# Side-chain preferences of a nanobody designed against a bacterial methyltransferase domain protein

The target was a bacterial protein containing a type 11 methyltransferase domain, and the sequence used may represent only one domain of it. The binding site was mostly helical, with some loop residues, and mixed aromatic and aliphatic surface with arginines and polar amides.

Target sequence: MSLYEDKLFPVLLNWATRPVYRDRQRLLAQATGRVLELGVGTGANFPFYSPAATEIHGIEPAGGLLALAHDSAQQCVAPERFHIQEGDAQQLPYPDQHFDTVIACLVFCTIPDPNQAAQEAFRVLKPGGSLLSLEHVLSERPWIQRLQKTLNPAWKPLACGCQLTRDTARIFQRAGFQADTARQHRHPKLPAFAGELYEGRLLRP

Starting nanobody (VHH) sequence: QLQLVESGGGLVQAGGSMRLSCAASRNLTIPSMGWHRQAPGKQRELVAKIIEDYEVYADSVKGRFTISRDNTKNTVYLQMNSLKVEDTAVYYCAAKPYFDYRYYWGQGTQVTVSS

Predicted starting complex, target first:
Amino acid sequence: MSLYEDKLFPVLLNWATRPVYRDRQRLLAQATGRVLELGVGTGANFPFYSPAATEIHGIEPAGGLLALAHDSAQQCVAPERFHIQEGDAQQLPYPDQHFDTVIACLVFCTIPDPNQAAQEAFRVLKPGGSLLSLEHVLSERPWIQRLQKTLNPAWKPLACGCQLTRDTARIFQRAGFQADTARQHRHPKLPAFAGELYEGRLLRP
Amino acid sequence: QLQLVESGGGLVQAGGSMRLSCAASRNLTIPSMGWHRQAPGKQRELVAKIIEDYEVYADSVKGRFTISRDNTKNTVYLQMNSLKVEDTAVYYCAAKPYFDYRYYWGQGTQVTVSS
């Protein structure tokens, strides 16, 4: 793996996502019961879980980040509720209808097969359970969409596989999720090409 | 490199108050700063943490302890009121700057609450 992907990009990503920390805090505060977080990274989300999240399971494909995620969990209230493992969101190591809440926070832009990952998220979520989303998505505004498509070939390698052009809302819909509070909107503190977010709760009927 | 300097510990009677301070050695952007404690024979536990302006408290200290931060000095404070004997522990400052993924720890300061 390159020095860029292992050392520089995680620092740049942490700095670049700072404007959405309040959005992350609000999203994760809604998590209840047995929770699955897809793509935990360094565990930056872990402090924001409330006591209503009684178990927090995390999946991270990059084994190098796993030690950082474990360390983050140990620095949280009730660290014993965290169960972090190496894994792939495209083939989740969990039974059907196991979780009350699934978290998709800035992860679906980097998954190679996001349709498969959305199907797996649906499979492991209980009926009536919630998918909580905060994701970069393709804009509905034509000029921003053209900007995203134009920039994506250069952006993708610099952002370690993150794609600006995914319609993640439609990906979730095709997997069977129904939007509850989830809406697409433009975040005012992000650049236009990266500021289209799909944020809120979706339900497994 | 980030060094954390703790101050303010010591002996206090139950019901009393104490304020801990922790200053970072460099003027860096530090998103998360906080306090952990380790009582004799127990594991280290989170007491309070501040992430930007979001405050987290252990249930055992809610309403009695207040965390605050002076961003201009990269300093975090823990105001401890209505102290109890069970608050006796070594208190450690911890920080995680935006430009490093490592948690940085202070050397710890003893707080002893006598009955």

All structures and effects on binding described here came from a structure prediction model, not from experiments. Residues are numbered sequentially along each chain, without an antibody numbering scheme.

In the starting model, the binder's second complementarity-determining region (CDR2) formed salt bridges with target Arg18 and Arg22 and lay against Tyr21, Gln25, Pro47 and Phe48. CDR3 reached target Val11, Asn14, Arg18, Thr42, Leu68 and Gln75, while framework residues met target Gln75 and Cys76. Each variant carried one mutation and was compared with the reference, meaning the best design up to that point.

## 1. Glu52Asp

Glu52Asp, in CDR2, was computed to be unfavorable. The glutamate had formed a salt bridge with target Arg18 and rested against Tyr21, whereas the aspartate variant could not be placed on the target with confidence. Aspartate keeps the charge but is one methylene shorter, which suggested that reach mattered here.

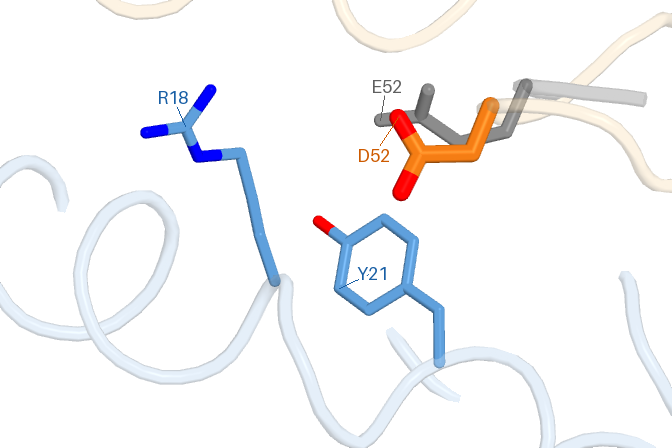
Glu52Asp beside target Arg18 and Tyr21, with the old side chain in gray, the new one in orange and target residues in blue. Dashes in these pictures mark polar contacts in a single prediction; the discussion ignores those that don't recur across predictions.

## 2. Ile51Leu

The CDR2 variant Ile51Leu ranked lower than the reference. Ile51 had sat against the nonpolar surface of target Pro47 and Phe48, and no reliable complex was obtained with leucine. The two side chains are isomers of similar hydrophobicity, so the preference may have reflected the shape that isoleucine gains by branching close to the backbone.

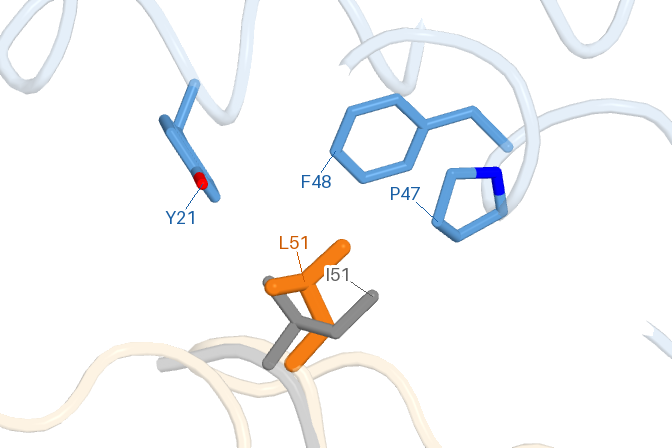
Ile51Leu with target Tyr21, Pro47 and Phe48.

## 3. Glu52Gln

With Glu52Gln in CDR2, the nanobody was less likely to bind, by the model. Glutamine is about as long as glutamate but is neutral, so it cannot reproduce the salt bridge to target Arg18. Together with the aspartate result, this suggested that both length and charge contributed, although the variant's placement was too uncertain to show what became of the contact with target Tyr21.

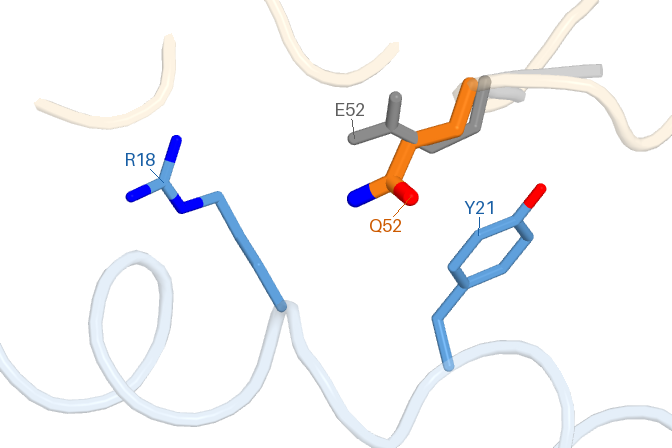
Glu52Gln with target Arg18 and Tyr21.

## 4. Thr29Gln

Thr29Gln, in CDR1, was predicted to be deleterious. The threonine had only grazed target Arg18, yet the glutamine variant gave no dependable binding geometry. So slight a contact did not explain the result, though a small, branched residue may have suited the conformation of the loop.

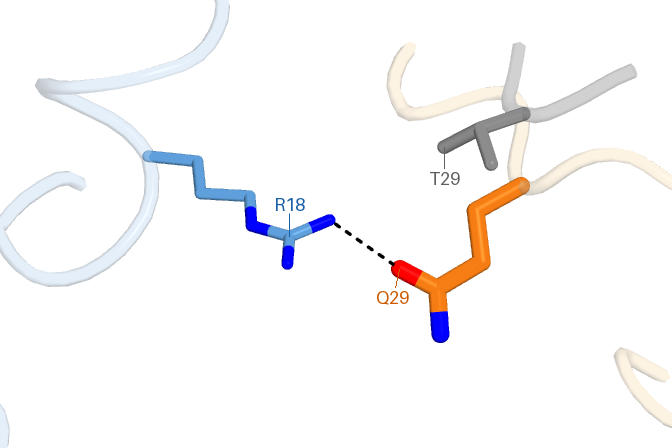
Thr29Gln with target Arg18.

## 5. Phe99Leu

The CDR3 mutation Phe99Leu ranked lower. The phenylalanine ring had leaned on target Val11, and with leucine the model did not settle on a complex. Leucine is also hydrophobic, so the larger, flatter ring probably covered this surface better in the starting design.

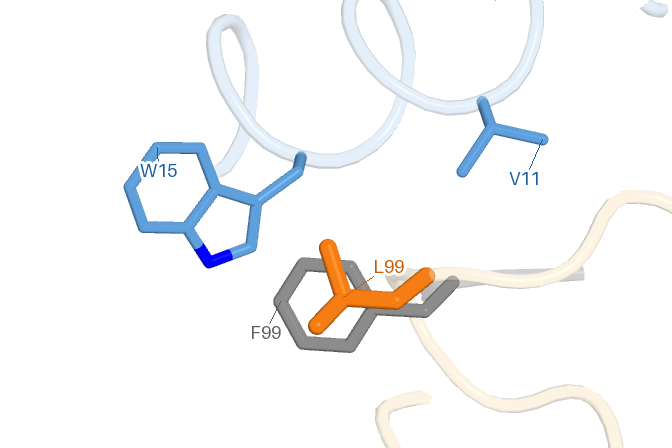
Phe99Leu with target Val11 and Trp15.

## 6. Tyr103His

Tyr103His, in CDR3, was predicted to be neutral and was not carried forward. Histidine lay against target Gln75 as tyrosine had done. Either flat ring apparently supplied enough surface for this contact, with no evident need for the tyrosine hydroxyl.

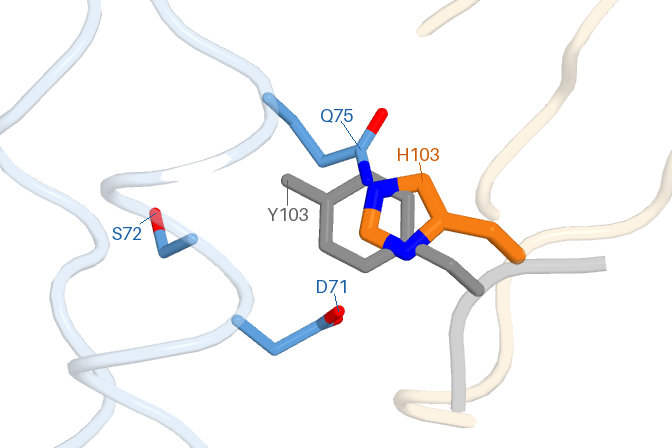
Tyr103His with target Asp71, Ser72 and Gln75.

## 7. Tyr54Asn

In CDR2, Tyr54Asn was computed to be unfavorable, leaving the starting design as the reference. Tyr54 had made contact with target Gln25 and Phe48, while the asparagine variant had no trustworthy placement. A short polar amide offers little nonpolar surface to a phenylalanine ring, which plausibly accounted for the loss.

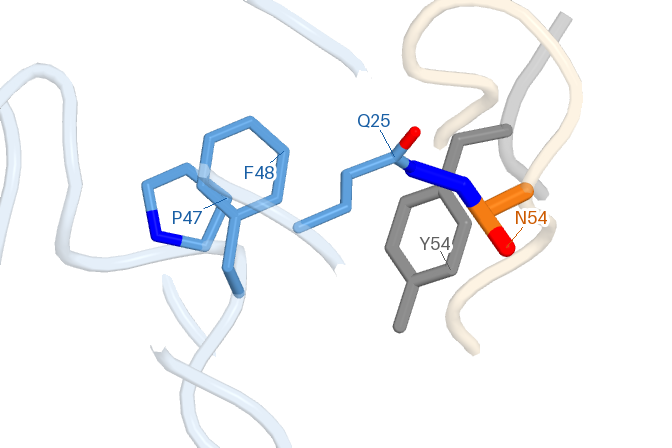
Tyr54Asn with target Gln25, Pro47 and Phe48.

## 8. Pro31Glu

The CDR1 variant Pro31Glu ranked higher and became the reference. Proline had made no consistent contact with the target, whereas glutamate formed a hydrogen bond with target Asn14. Elsewhere, binder Tyr98 lost its hydrogen bond to target Arg18. Giving CDR1 a side chain able to reach the asparagine amide appeared to outweigh that loss, although release of the backbone from proline's constraint may also have helped.

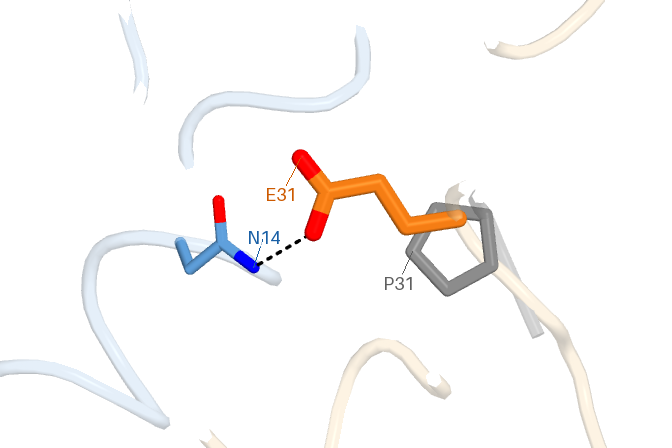
Pro31Glu with target Asn14.

## 9. Tyr98Gln

Tyr98Gln, in CDR3, was predicted to be strongly deleterious relative to the new reference. The tyrosine had spanned target Asn14, Trp15 and Arg18. Glutamine still touched the latter two and added a hydrogen bond to Arg18, but it no longer packed against Asn14, and binder Asp53 lost its hydrogen bond to target Tyr21. The large penalty suggested that a polar bond could not replace a broad aromatic surface here.

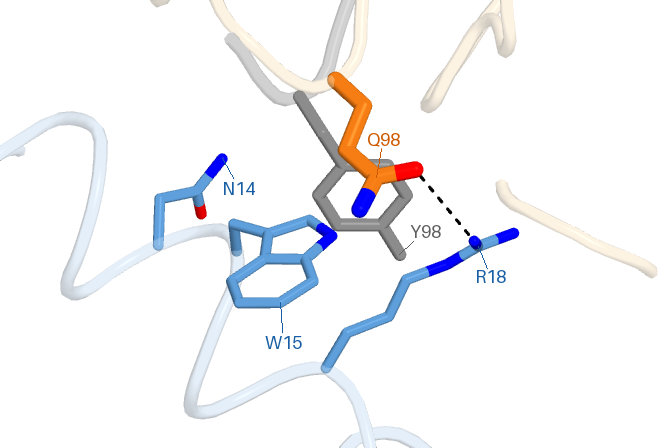
Tyr98Gln with target Asn14, Trp15 and Arg18.

## 10. Tyr54His

By the model, Tyr54His in CDR2 made the nanobody less likely to bind. Histidine preserved the packing against target Gln25 and Phe48, and it added a hydrogen bond to Gln25 and a backbone hydrogen bond with target Tyr21. The contacts alone therefore did not explain the outcome. As with asparagine, a more polar side chain may have been poorly suited to the surface beside Phe48.

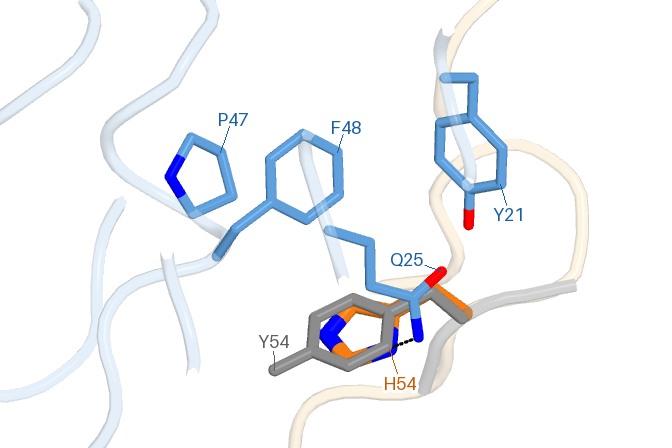
Tyr54His with target Tyr21, Gln25, Pro47 and Phe48.

## 11. Glu52Ile

Glu52Ile, in CDR2, ranked lower than the reference. Isoleucine rested against target Arg18 and Tyr21 but could not form the salt bridge, and binder Tyr98 lost its packing against target Asn14. Nonpolar contact thus seemed an inadequate substitute for glutamate, which combined length and negative charge as none of its replacements did.

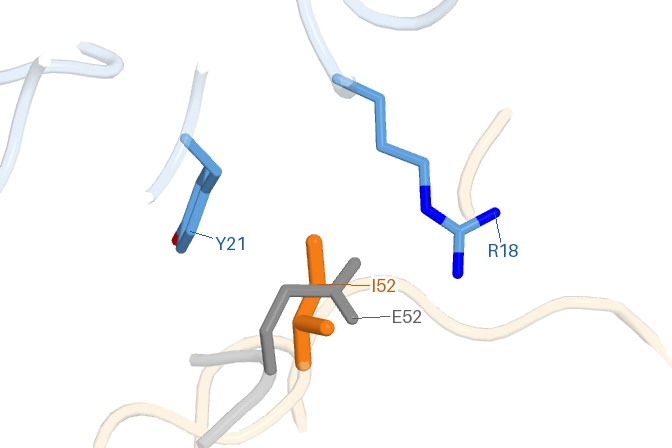
Glu52Ile with target Arg18 and Tyr21.

## 12. Tyr101Leu

Tyr101Leu, in CDR3, was computed to be favorable and joined Pro31Glu in the reference. Before the mutation, tyrosine had touched target Val11 and Leu68. Leucine kept Val11, gave up Leu68 and engaged target Pro10, Asn14 and Thr42, suggesting that a compact aliphatic group nestled better among these residues. The gain came even though binder Phe99 lost its contacts with target Val11 and Trp15, which appeared dispensable in this setting.

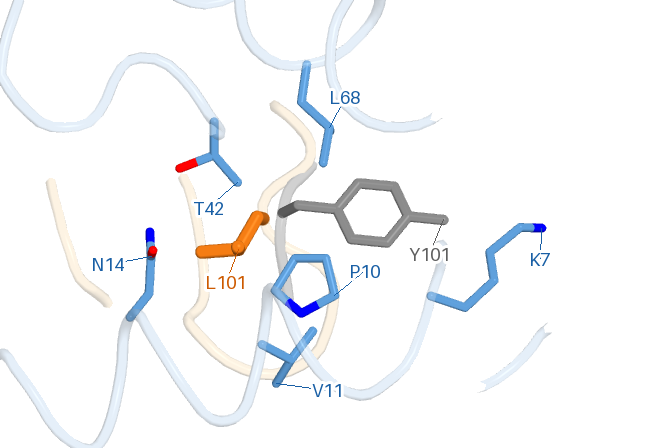
Tyr101Leu with target Lys7, Pro10, Val11, Asn14, Thr42 and Leu68.

## 13. Val56Met

The CDR2 mutation Val56Met was predicted to be deleterious. Valine had made only glancing contact with target Pro47 and Val77. The longer methionine packed against Pro47, but binder Glu52 lost its packing against target Arg18. The added peripheral contact may not have repaid that disturbance or the cost of ordering a flexible side chain.

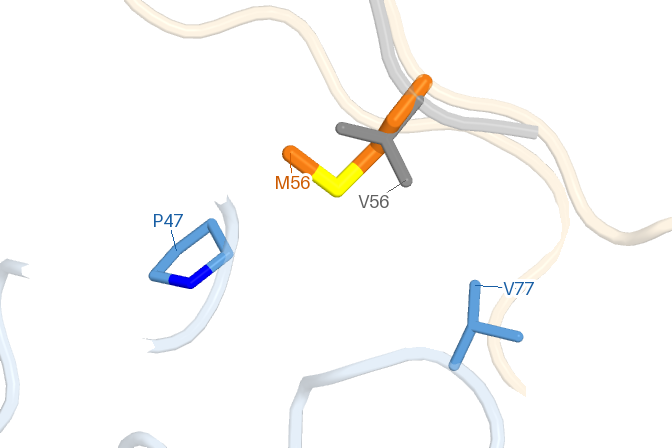
Val56Met with target Pro47 and Val77.

## 14. Tyr54Ile

With Tyr54Ile in CDR2, the nanobody was more likely to bind, by the model, and this variant became the reference. Isoleucine retained the contacts with target Gln25 and Phe48 and added Tyr21 and Arg22. Binder Ile51 and Glu31 also came to lie against target Tyr21, and Glu31 formed a hydrogen bond with it. In exchange, binder Glu52 lost its salt bridge to target Arg18, and binder Asp53 its hydrogen bond to Tyr21.

Asparagine and histidine are also smaller than tyrosine, so reduced size alone could not account for the gain. A side chain that was both compact and nonpolar probably allowed closer packing around target Tyr21, enough to offset the lost polar interactions.

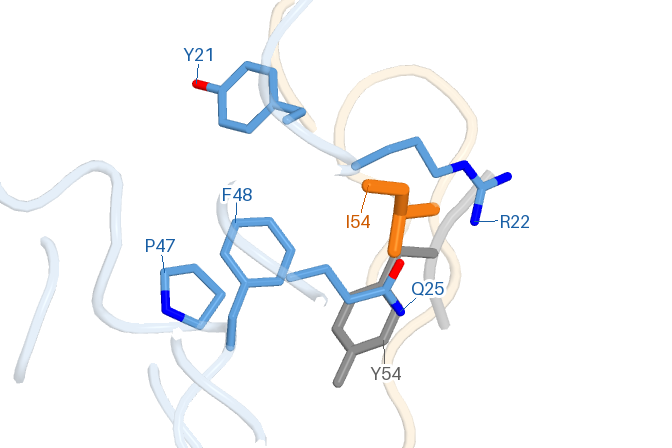
Tyr54Ile with target Tyr21, Arg22, Gln25, Pro47 and Phe48.

## 15. Leu101Phe

Leu101Phe, in CDR3, was computed to be unfavorable, and leucine was retained. Phenylalanine kept the contacts with target Pro10, Val11, Asn14 and Thr42 and also reached Leu68, but binder Glu31 lost its hydrogen bond to Asn14. Both aromatic residues ranked below leucine at this position, which suggested that a ring fitted less well despite extending to Leu68.

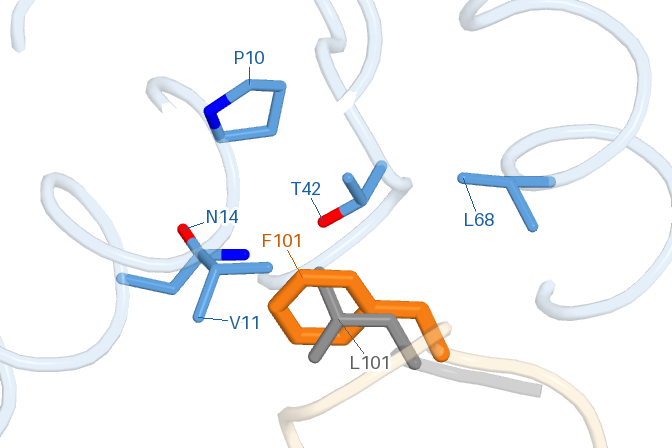
Leu101Phe with target Pro10, Val11, Asn14, Thr42 and Leu68.

## The final design and the preferences of the site

The best design combined Pro31Glu, Tyr54Ile and Tyr101Leu. It ranked far higher than the starting nanobody, and its interface was predicted with confidence.

Final sequence: QLQLVESGGGLVQAGGSMRLSCAASRNLTIESMGWHRQAPGKQRELVAKIIEDIEVYADSVKGRFTISRDNTKNTVYLQMNSLKVEDTAVYYCAAKPYFDLRYYWGQGTQVTVSS

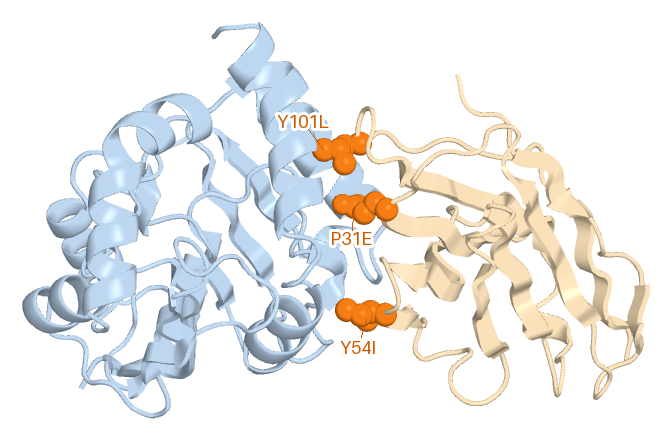
The whole final complex, with the target in pale blue, the binder in pale orange and the side chains introduced by Pro31Glu, Tyr54Ile and Tyr101Leu as orange spheres.

The predictions favored compact, branched, nonpolar side chains at two patches of the target. Binder Ile51 and Ile54 covered the surface around target Tyr21 and Phe48, while binder Leu101 fitted among target Pro10, Val11, Asn14 and Thr42. A broad ring was preferred at binder position 98, where replacing the tyrosine over target Asn14, Trp15 and Arg18 brought the largest computed penalty.

The favored design also carried acidic residues near these patches. Binder Glu31 formed hydrogen bonds with target Asn14 and Tyr21, and binder Asp53, which was never varied, paired with target Arg22. Glutamate outranked every alternative tried at binder position 52, although in the final model it only packed against target Arg18 and Tyr21. Target Gln75 and Cys76 were met by binder His36, Leu46, Lys49, Tyr103 and Trp105. Of these, only Tyr103 was varied, and histidine was tolerated there.

The predictions disfavored small polar residues at binder position 54, aromatic rings at 101, glutamine at 98 or 29, methionine at 56, and leucine at 51 or, in the starting design, at 99. Overall, they favored side chains whose shape and polarity matched the local surface, and an extra hydrogen bond or contact was not in itself enough to improve predicted binding.